# Fitting a minibinder to a PadR domain

A tyrosine stands on one of the target's helices, offering a broad aromatic face and a hydroxyl group, with a histidine one turn further along. The target is the transcription regulator PadR N-terminal domain-containing protein from an Anaerolineaceae bacterium.

Target sequence: MPGRHFNSRMGRGRGMRLRLIDPIILLSLHQEPAHGYSLMEALNKYGLVQIDISVLYRTLHQMEDMGWVTSFQEQESSQGPPRRVYHITTDGENVLAQYISDLEMRKDAMQRIIGDYQEHIKGNHTD

Starting minibinder, 90 residues: SARKEFIEALLSRLSGEQRETFRGMLADPRKEDDYFNAAEYYADFAEKSGLLPAAISEAERLADATSDPEERELLRGIAANAAYAWRKEQ

The two are predicted to dock like this:
């Protein structure tokens, strides 16, 4: 049983907060290696449209320090300057699975809240 | 330092007028106090000066070469902001 789930309450003094940025980045990289522009597009796809590119790259740097991703400079192949490409690691895949589990739990809680509200107003509305 | 090498790489590619503007920007203590915005600052200048490809190439090269984690973070941020601006121009 130990080590099956990422414990978001362990660690660096404050505990971890659920952030959509981390799971979206890891999910995107789980599907295919990507450079920063593609990861900005992935964030936009999930509605995170006001994320500063500097925030994205600081997040990626932190993930690299934690061993969740690696990166390599891609040689200029056809056009323009070199680009840095990111890859998810096995540790990153494990972290992603924990983020998805946490999101699932939050989804269930939100569905319950919505359902209780809808039940409540249906009872009041008919009266 | 790798940050200094990056600055010199940009200076070597600027005209005299652009060079004076860049030096003025570097000397402004208000703009250097916020390290979150430092990468954007360099990338914006490179964009206005037509140096985005050079800024990307030099920032990536120097980030890979430095052993200083703070310099590496800054230089990778410069490269990222510059690359983002470059793709928007295309």
């Amino acid at each position: 049983m130990p080590g099956r789930h990422f414990n978001s309450r362990m660690g660096r003094g404050r505990g971890m907060r659920l952030r959509l940025i981390d799971p979206i980045i890891l999910l995107s990289l789980h599907q295919e290696p990507a450079h920063g522009y593609s990861l900005m597009e992935a964030l936009n796809k999930y509605g995170l449209v006001q994320i500063d590119i500097s925030v994205l790259y600081r997040t990626l740097h932190q993930m690299e320090d934690m061993g969740w991703v690696t990166s390599f400079q891609e040689q200029e192949s056809s056009q323009g300057p070199p680009r840095r490409v990111y890859h998810i690691t096995t540790d990153g895949e494990n972290v992603l699975a924990q983020y998805i589990s946490d999101l699932e739990m939050r989804k269930d809680a939100m569905q319950r809240i919505i359902g209780d509200y809808q039940e409540h107003i249906k009872g009041n509305h008919t009266d | 330092s790798a940050r200094k090498e990056f600055i010199e790489a940009l200076l070597s590619r600027l005209s005299g007028e652009q060079r004076e503007t860049f030096r003025g920007m570097l000397a402004d203590p208000r703009k250097e106090d916020d390290y979150f915005n430092a990468a954007e600052y360099y990338a914006d200048f490179a964009e206005k000066s037509g140096l985005l490809p050079a800024a990307i190439s030099e920032a990536e090269r120097l980030a890979d070469a430095t052993s200083d984690p703070e310099e590496r973070e800054l230089l990778r941020g410069i490269a990222a902001n510059a690359a983002y601006a470059w793709r928007k121009e295309q």

Every structure and every effect on binding described here is computed rather than measured. Each round mutates the best binder so far, called the reference, and is judged against it.

## Round 1: Glu60→Asp

Problem: Is Glu60→Asp a gain-of-affinity mutation?

Solution: No, it reduces predicted affinity, and the start remains the reference. The acid on binder helix 4 becomes shorter, but neither version can be placed reliably on the target, so contacts offer no explanation.

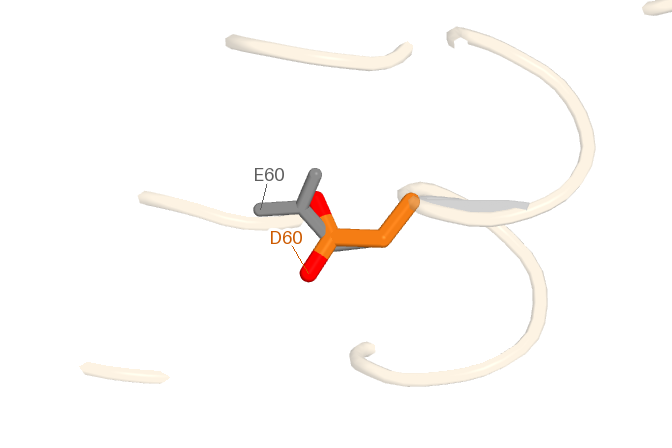
Glu60→Asp, with the old binder laid onto the new pose, the old side chain gray and the new one orange; target residues, otherwise blue, are too distant to draw. Each close-up shows one of several predicted models, with close polar atoms joined by dashes; the discussion ignores those that don't recur across predictions.

## Round 2: Asn81→Leu

Problem: Could you tell me whether Asn81→Leu improves affinity for the target?

Solution: Yes, predicted affinity improves, and this becomes the reference. The binder now has a credible placement, with Leu81 on helix 5 grazing the target's Ile53 and Ser54. So light a contact suggests that leucine, a better helix former than asparagine, may act partly by steadying the binder.

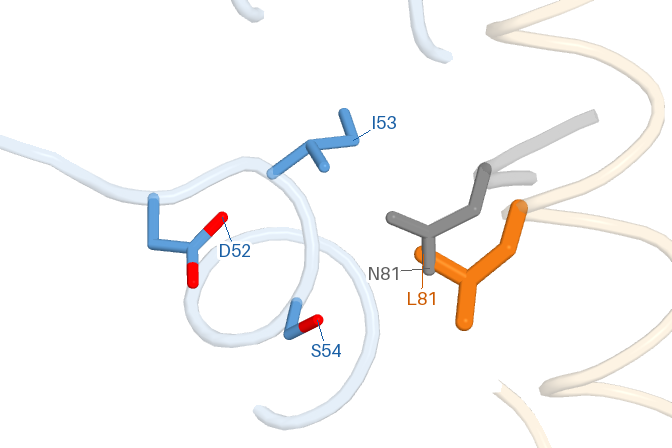
Asn81→Leu beside target Asp52, Ile53 and Ser54.

## Round 3: Phe36→Arg and Glu60→Ile

Problem: If we make Phe36→Arg and Glu60→Ile, do we lose affinity?

Solution: Yes, predicted affinity falls sharply, and both are dropped. In the reference, Phe36 on helix 3 rests against target Ser54, Tyr57 and Arg58, while Glu60 meets target Gln73 and forms a salt bridge with Arg84. The variant has no dependable placement. A positive charge near Arg58, the loss of the bridging acid, or both could be responsible.

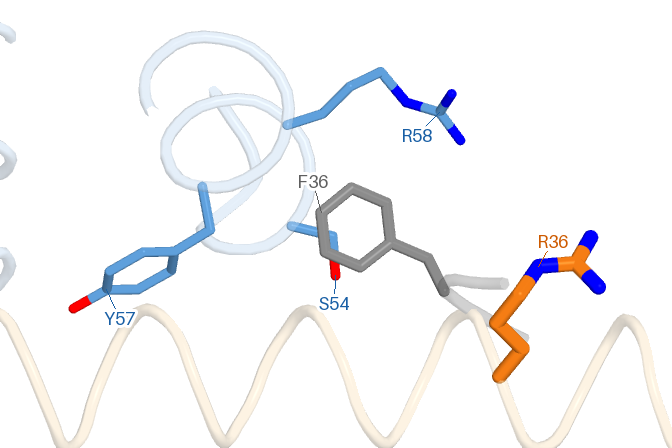
Phe36→Arg laid onto the earlier pose, with target Ser54, Tyr57 and Arg58.

## Round 4: Glu60→Asp with Leu81 present

Problem: How does Glu60→Asp affect affinity now that the binder carries Leu81?

Solution: Predicted affinity decreases, so glutamate stays. With aspartate the docking becomes uncertain. The charge is the same, which suggests that glutamate's extra carbon is needed to reach the target's Arg84 and lie against Gln73.

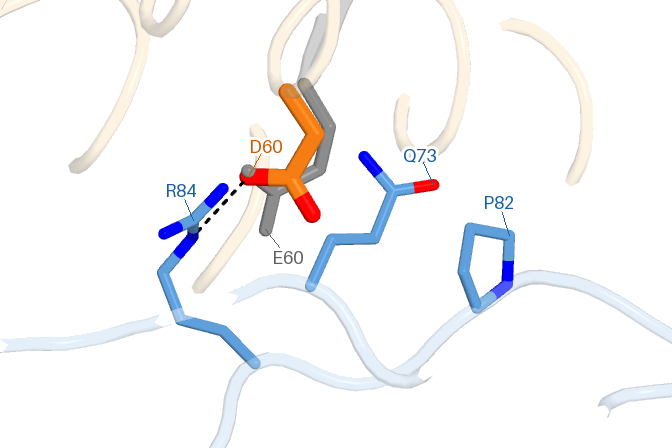
Glu60→Asp near target Gln73, Pro82 and Arg84.

## Round 5: Asp64→Thr

Problem: Does Asp64→Thr bring a gain in affinity?

Solution: No, it greatly reduces modelled affinity and is discarded. Binder Asp64, a turn beyond Glu60, hydrogen-bonds to target Gln73 and also pairs with the charge of Arg84. With threonine, no convincing complex emerges. This neutral, branched residue cannot make the salt bridge and may also suit the helix poorly.

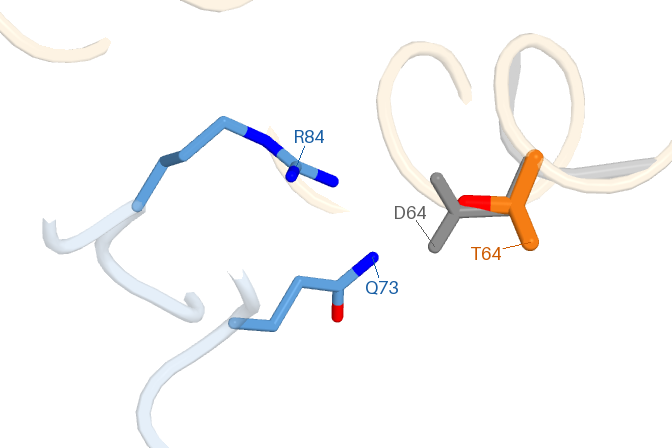
Asp64→Thr laid onto the earlier pose, with target Gln73 and Arg84.

## Round 6: Glu73→Lys

Problem: Would you tell me whether Glu73→Lys improves affinity?

Solution: No, predicted affinity drops steeply, and the reference stands. Glu73 on binder helix 5 only brushes the target's His61, yet reversing its charge leaves the binder without a settled position. That faint contact does not explain so large a loss.

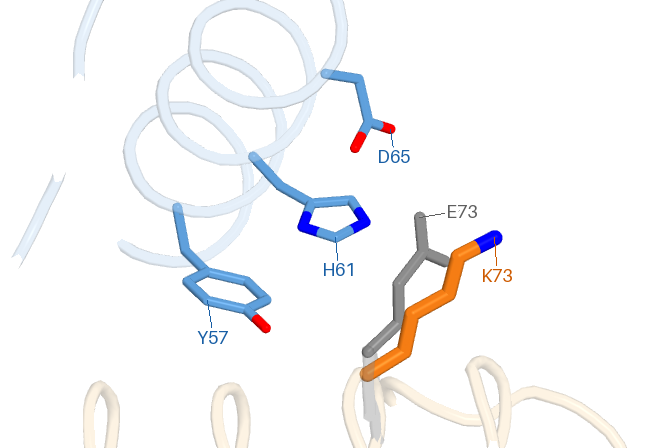
Glu73→Lys with target Tyr57, His61 and Asp65.

## Round 7: Ile56→Phe

Problem: If we make Ile56→Phe, does affinity suffer?

Solution: Yes, computed affinity falls a long way, so isoleucine stays. Ile56 on binder helix 4 nestles against Pro81 and Pro82 in a target loop, whereas the variant cannot be docked with confidence. Both side chains are hydrophobic, so the likely difficulty is fitting a larger, rigid ring.

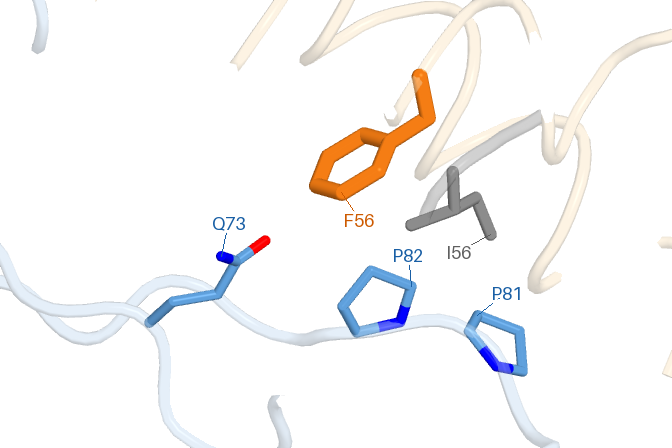
Ile56→Phe beside target Gln73, Pro81 and Pro82.

## Round 8: Leu81→Asn and Arg87→Lys

Problem: What do Leu81→Asn and Arg87→Lys together do to affinity?

Solution: Predicted affinity decreases greatly, and neither is kept. On the reference's helix 5, Leu81 skims target Ile53 and Ser54, and Arg87 leans on target Tyr37 near the like-charged Arg83. The variant's placement is unreliable. Undoing round 2 may be enough to account for this, but lysine's share cannot be separated.

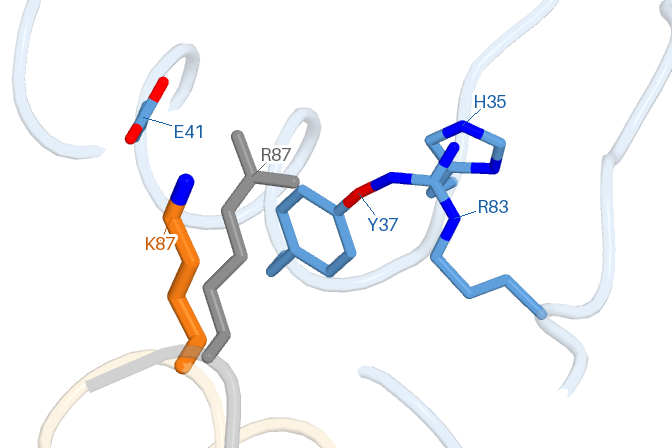
Arg87→Lys with target His35, Tyr37, Glu41 and Arg83.

## Round 9: Glu60→Arg

Problem: Is Glu60→Arg an affinity-raising mutation?

Solution: No, it sharply reduces predicted affinity and is set aside. A positive side chain replaces the binder acid that pairs with target Arg84, and no clear binding arrangement remains. Repulsion is plausible. Together with the aspartate and isoleucine variants, this suggests that both negative charge and reach matter here.

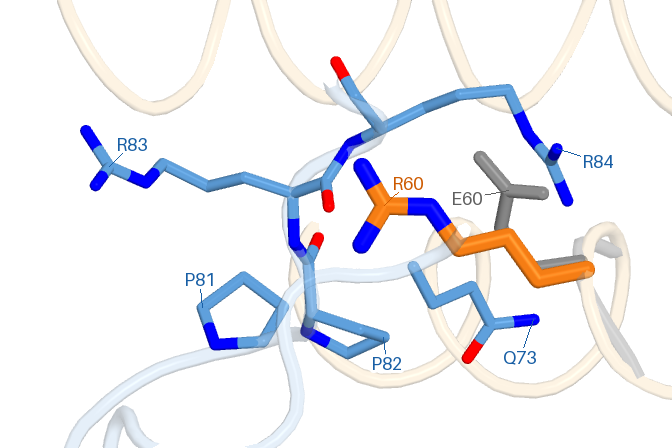
Glu60→Arg laid onto the earlier pose, with target Gln73 and Pro81 through Arg84.

## Round 10: Phe36→Met and Ala83→Met

Problem: Could you say whether Phe36→Met with Ala83→Met improves affinity?

Solution: Yes, modelled affinity improves, and both enter the reference. Binder Met36 keeps phenylalanine's contacts with target Tyr57 and Arg58, though at this stage not Ser54. On helix 5, Ala83 has no consistent partner, while Met83 reaches the target's Pro81 and Arg83. The longer side chain may fill a gap beside that loop, but neither mutation is tested alone.

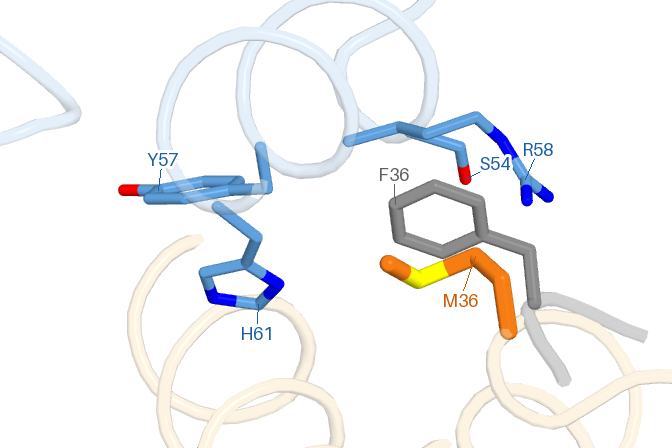
Phe36→Met with target Ser54, Tyr57, Arg58 and His61.

## Round 11: Arg87→Gly

Problem: If we make Arg87→Gly, do we lose affinity?

Solution: Yes, predicted affinity falls heavily, and the reference is unchanged. Glycine removes the positive charge near target Arg83, but also the side chain lying against target Tyr37, and the docking becomes doubtful. Lost packing and a more flexible helix probably outweigh any relief from repulsion.

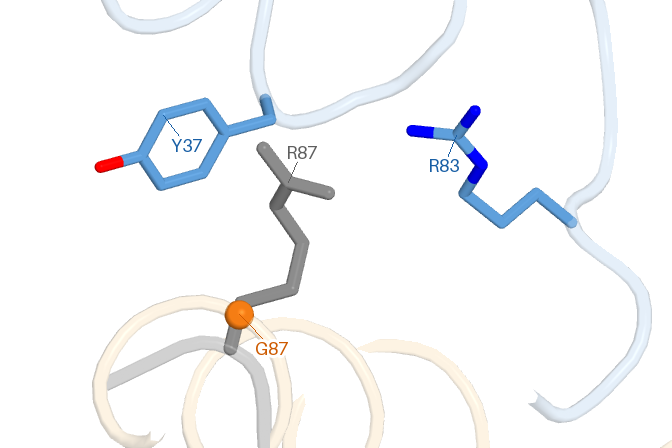
Arg87→Gly beside target Tyr37 and Arg83.

## Round 12: Arg76→Gln

Problem: What is the effect of Arg76→Gln on affinity?

Solution: Computed affinity decreases, so arginine stays. From binder helix 5, Arg76 lies against the target's His61 and like-charged Arg84, forms a salt bridge with its Glu64 and hydrogen-bonds to its Ser71. Glutamine retains only a glancing touch on Arg84. Binder Glu73 gains packing and a hydrogen bond with His61, apparently too little to replace what the longer, charged side chain supplies.

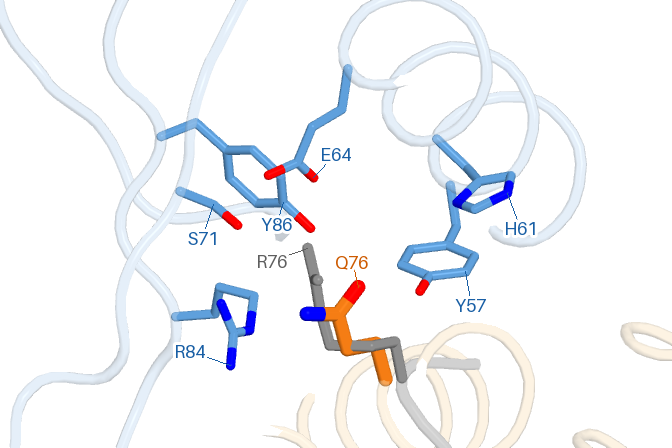
Arg76→Gln among target Tyr57, His61, Glu64, Ser71, Arg84 and Tyr86.

## Round 13: Pro53→Ala and Arg87→Asp

Problem: Are Pro53→Ala and Arg87→Asp a gain-of-affinity pair?

Solution: Yes, predicted affinity improves, and both are carried forward. Binder Asp87 keeps the contact with target Tyr37 and turns a like-charge encounter with Arg83 into a salt bridge. Ala53 on helix 4 meets target Pro81, as proline does. Elsewhere, binder Ile56 loses target Pro82, and binder Asp64 loses its hydrogen bond to target Gln73. The new charge pair is an appealing explanation, though alanine may contribute too.

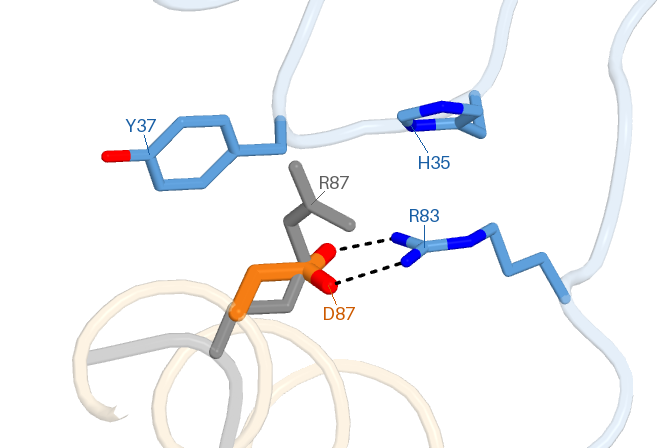
Arg87→Asp with target His35, Tyr37 and Arg83.

## Round 14: Ala80→Phe

Problem: May I ask whether Ala80→Phe improves affinity?

Solution: Yes, predicted affinity rises, giving a new reference. Ala80 on binder helix 5 contacts only target Tyr57, whereas phenylalanine also reaches the target's Gly36, Ile53, Leu56, Leu60 and Tyr86. The ring appears to fill a largely hydrophobic pocket that alanine leaves vacant. Meanwhile, binder Arg76 gains contact with Tyr57, binder Glu73 no longer sits near the like-charged target Asp65, and binder Trp86 loses touch with target Gly80.

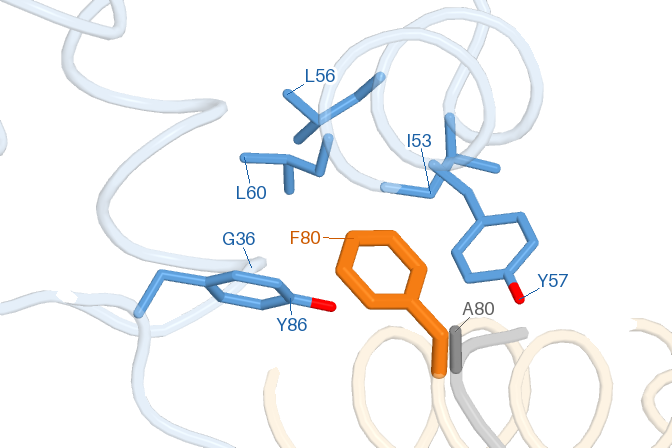
Ala80→Phe among target Gly36, Ile53, Leu56, Tyr57, Leu60 and Tyr86.

## Round 15: Glu73→Tyr

Problem: If we make Glu73→Tyr, does it cost affinity?

Solution: No, we gain predicted affinity, and tyrosine joins the reference. Like glutamate, binder Tyr73 touches target His61 and hydrogen-bonds through its backbone to target Tyr57. It also settles against Tyr57, and this added aromatic packing plausibly explains the gain. Binder Trp86 recovers its contact with target Gly80, while binder Asp34 loses a salt bridge to target Arg58.

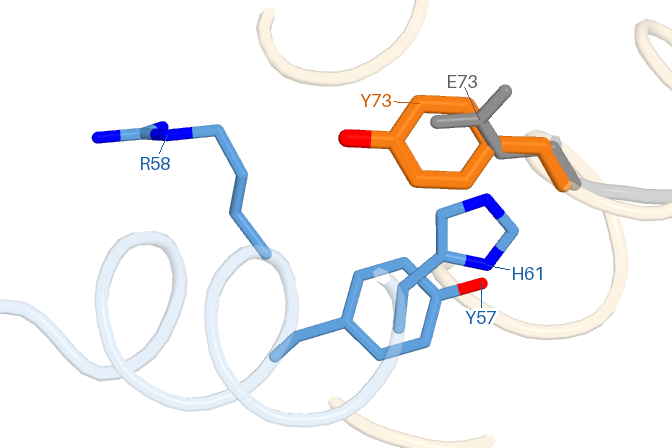
Glu73→Tyr beside target Tyr57, Arg58 and His61.

## Round 16: Ser57→Asn

Problem: How does affinity respond to Ser57→Asn?

Solution: There is no discernible effect on predicted affinity, so serine stays. Ser57 on binder helix 4 grazes target Pro82, and asparagine grazes both Pro81 and Pro82. Exchanging small polar residues seems to matter little where contact is so slight.

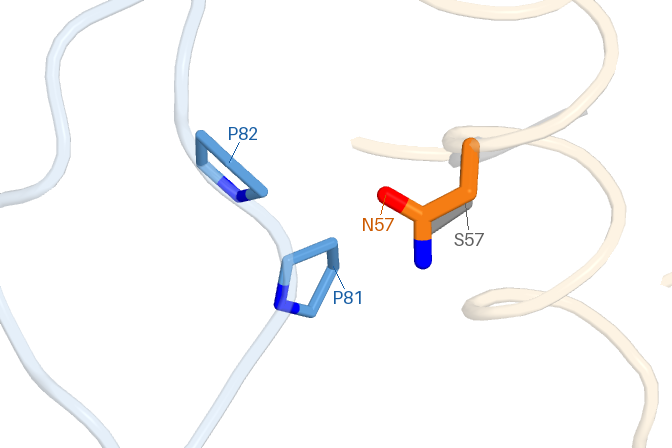
Ser57→Asn near target Pro81 and Pro82.

## Round 17: Glu40→Ala and Phe80→Tyr

Problem: Do Glu40→Ala and Phe80→Tyr together raise affinity?

Solution: No, they greatly reduce modelled affinity, and both are dropped. Glu40 on binder helix 3 hydrogen-bonds to target Ser54 near the like-charged Asp52, while alanine makes no lasting contact. Binder Tyr80 touches the same pocket residues as phenylalanine but brings a hydroxyl into mostly nonpolar surroundings. The cost could come from burying that group, losing the hydrogen bond, or both.

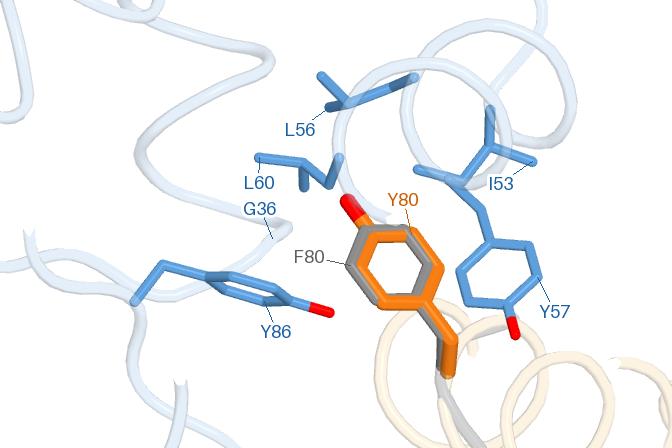
Phe80→Tyr among target Gly36, Ile53, Leu56, Tyr57, Leu60 and Tyr86.

## Round 18: Ile56→Leu and Tyr73→Met

Problem: Could you tell me whether Ile56→Leu with Tyr73→Met improves affinity?

Solution: No, predicted affinity drops, and the reference holds. Binder Leu56 meets target Pro81 as isoleucine does. Binder Met73 preserves the contact with target His61 and the backbone hydrogen bond to Tyr57, but no longer lies against that tyrosine. This fits a preference for a ring here, although leucine's different shape may also count.

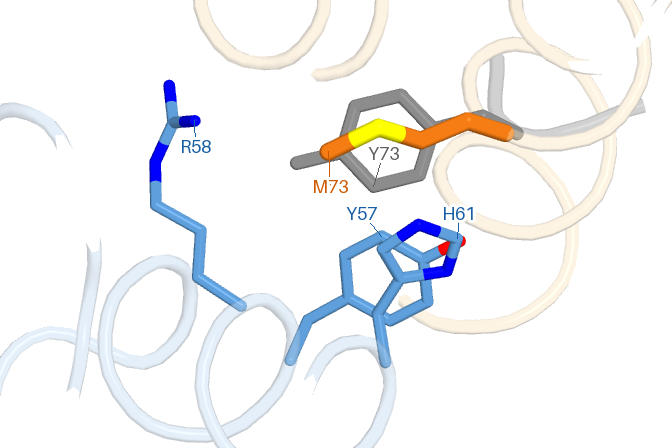
Tyr73→Met beside target Tyr57, Arg58 and His61.

## What this target wants from a binder

The best design is the reference from round 15, carrying Phe36→Met, Pro53→Ala, Glu73→Tyr, Ala80→Phe, Asn81→Leu, Ala83→Met and Arg87→Asp. It is predicted to bind far better than the start, and its interface is modelled with confidence.

Final sequence: SARKEFIEALLSRLSGEQRETFRGMLADPRKEDDYMNAAEYYADFAEKSGLLAAAISEAERLADATSDPEERYLLRGIAFLAMYAWDKEQ

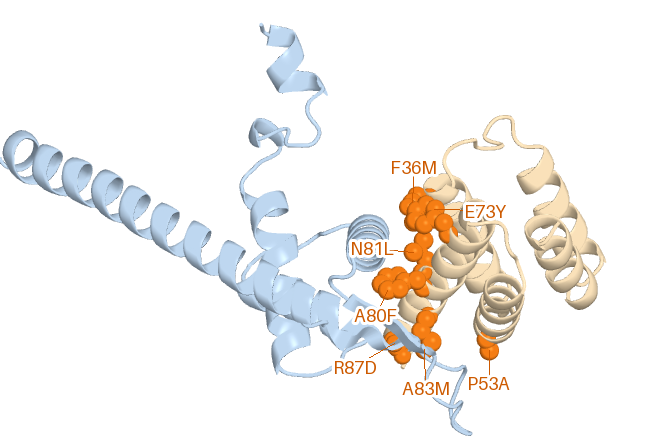
The whole final complex, with the target pale blue, the binder pale orange and side chains that differ from the start as orange spheres.

The predictions favor an interface centred on binder helix 5. Phe80 supplies a nonpolar ring for the pocket beside target Tyr57. That tyrosine also contacts binder Tyr73 and the long Arg76, and hydrogen-bonds with the backbone of Tyr73 and Gly77. Leucine is preferred to asparagine at binder position 81. Further along, Met83 and Trp86 cover the target loop around Pro81, Tyr84 and Lys88 meet target Tyr37, and Asp87 offers an acid to target Arg83.

On helix 4, the predictions favor Ala53 and Ile56 as aliphatic partners for target Pro81, and the full length of Glu60 to reach target Arg84. Aspartate is preferred to threonine at binder position 64, although it is not among the final contacts. From helix 3, Met36 rests on target Ser54 and Tyr57, and Glu40 hydrogen-bonds to Ser54.

In the binder, the predictions argue against shortening or reversing the acid at position 60, and against phenylalanine at 56, lysine at 73, glutamine at 76 and glycine at 87. Arginine at 36, alanine at 40 and tyrosine at 80 also call for caution, though each is seen only alongside another mutation.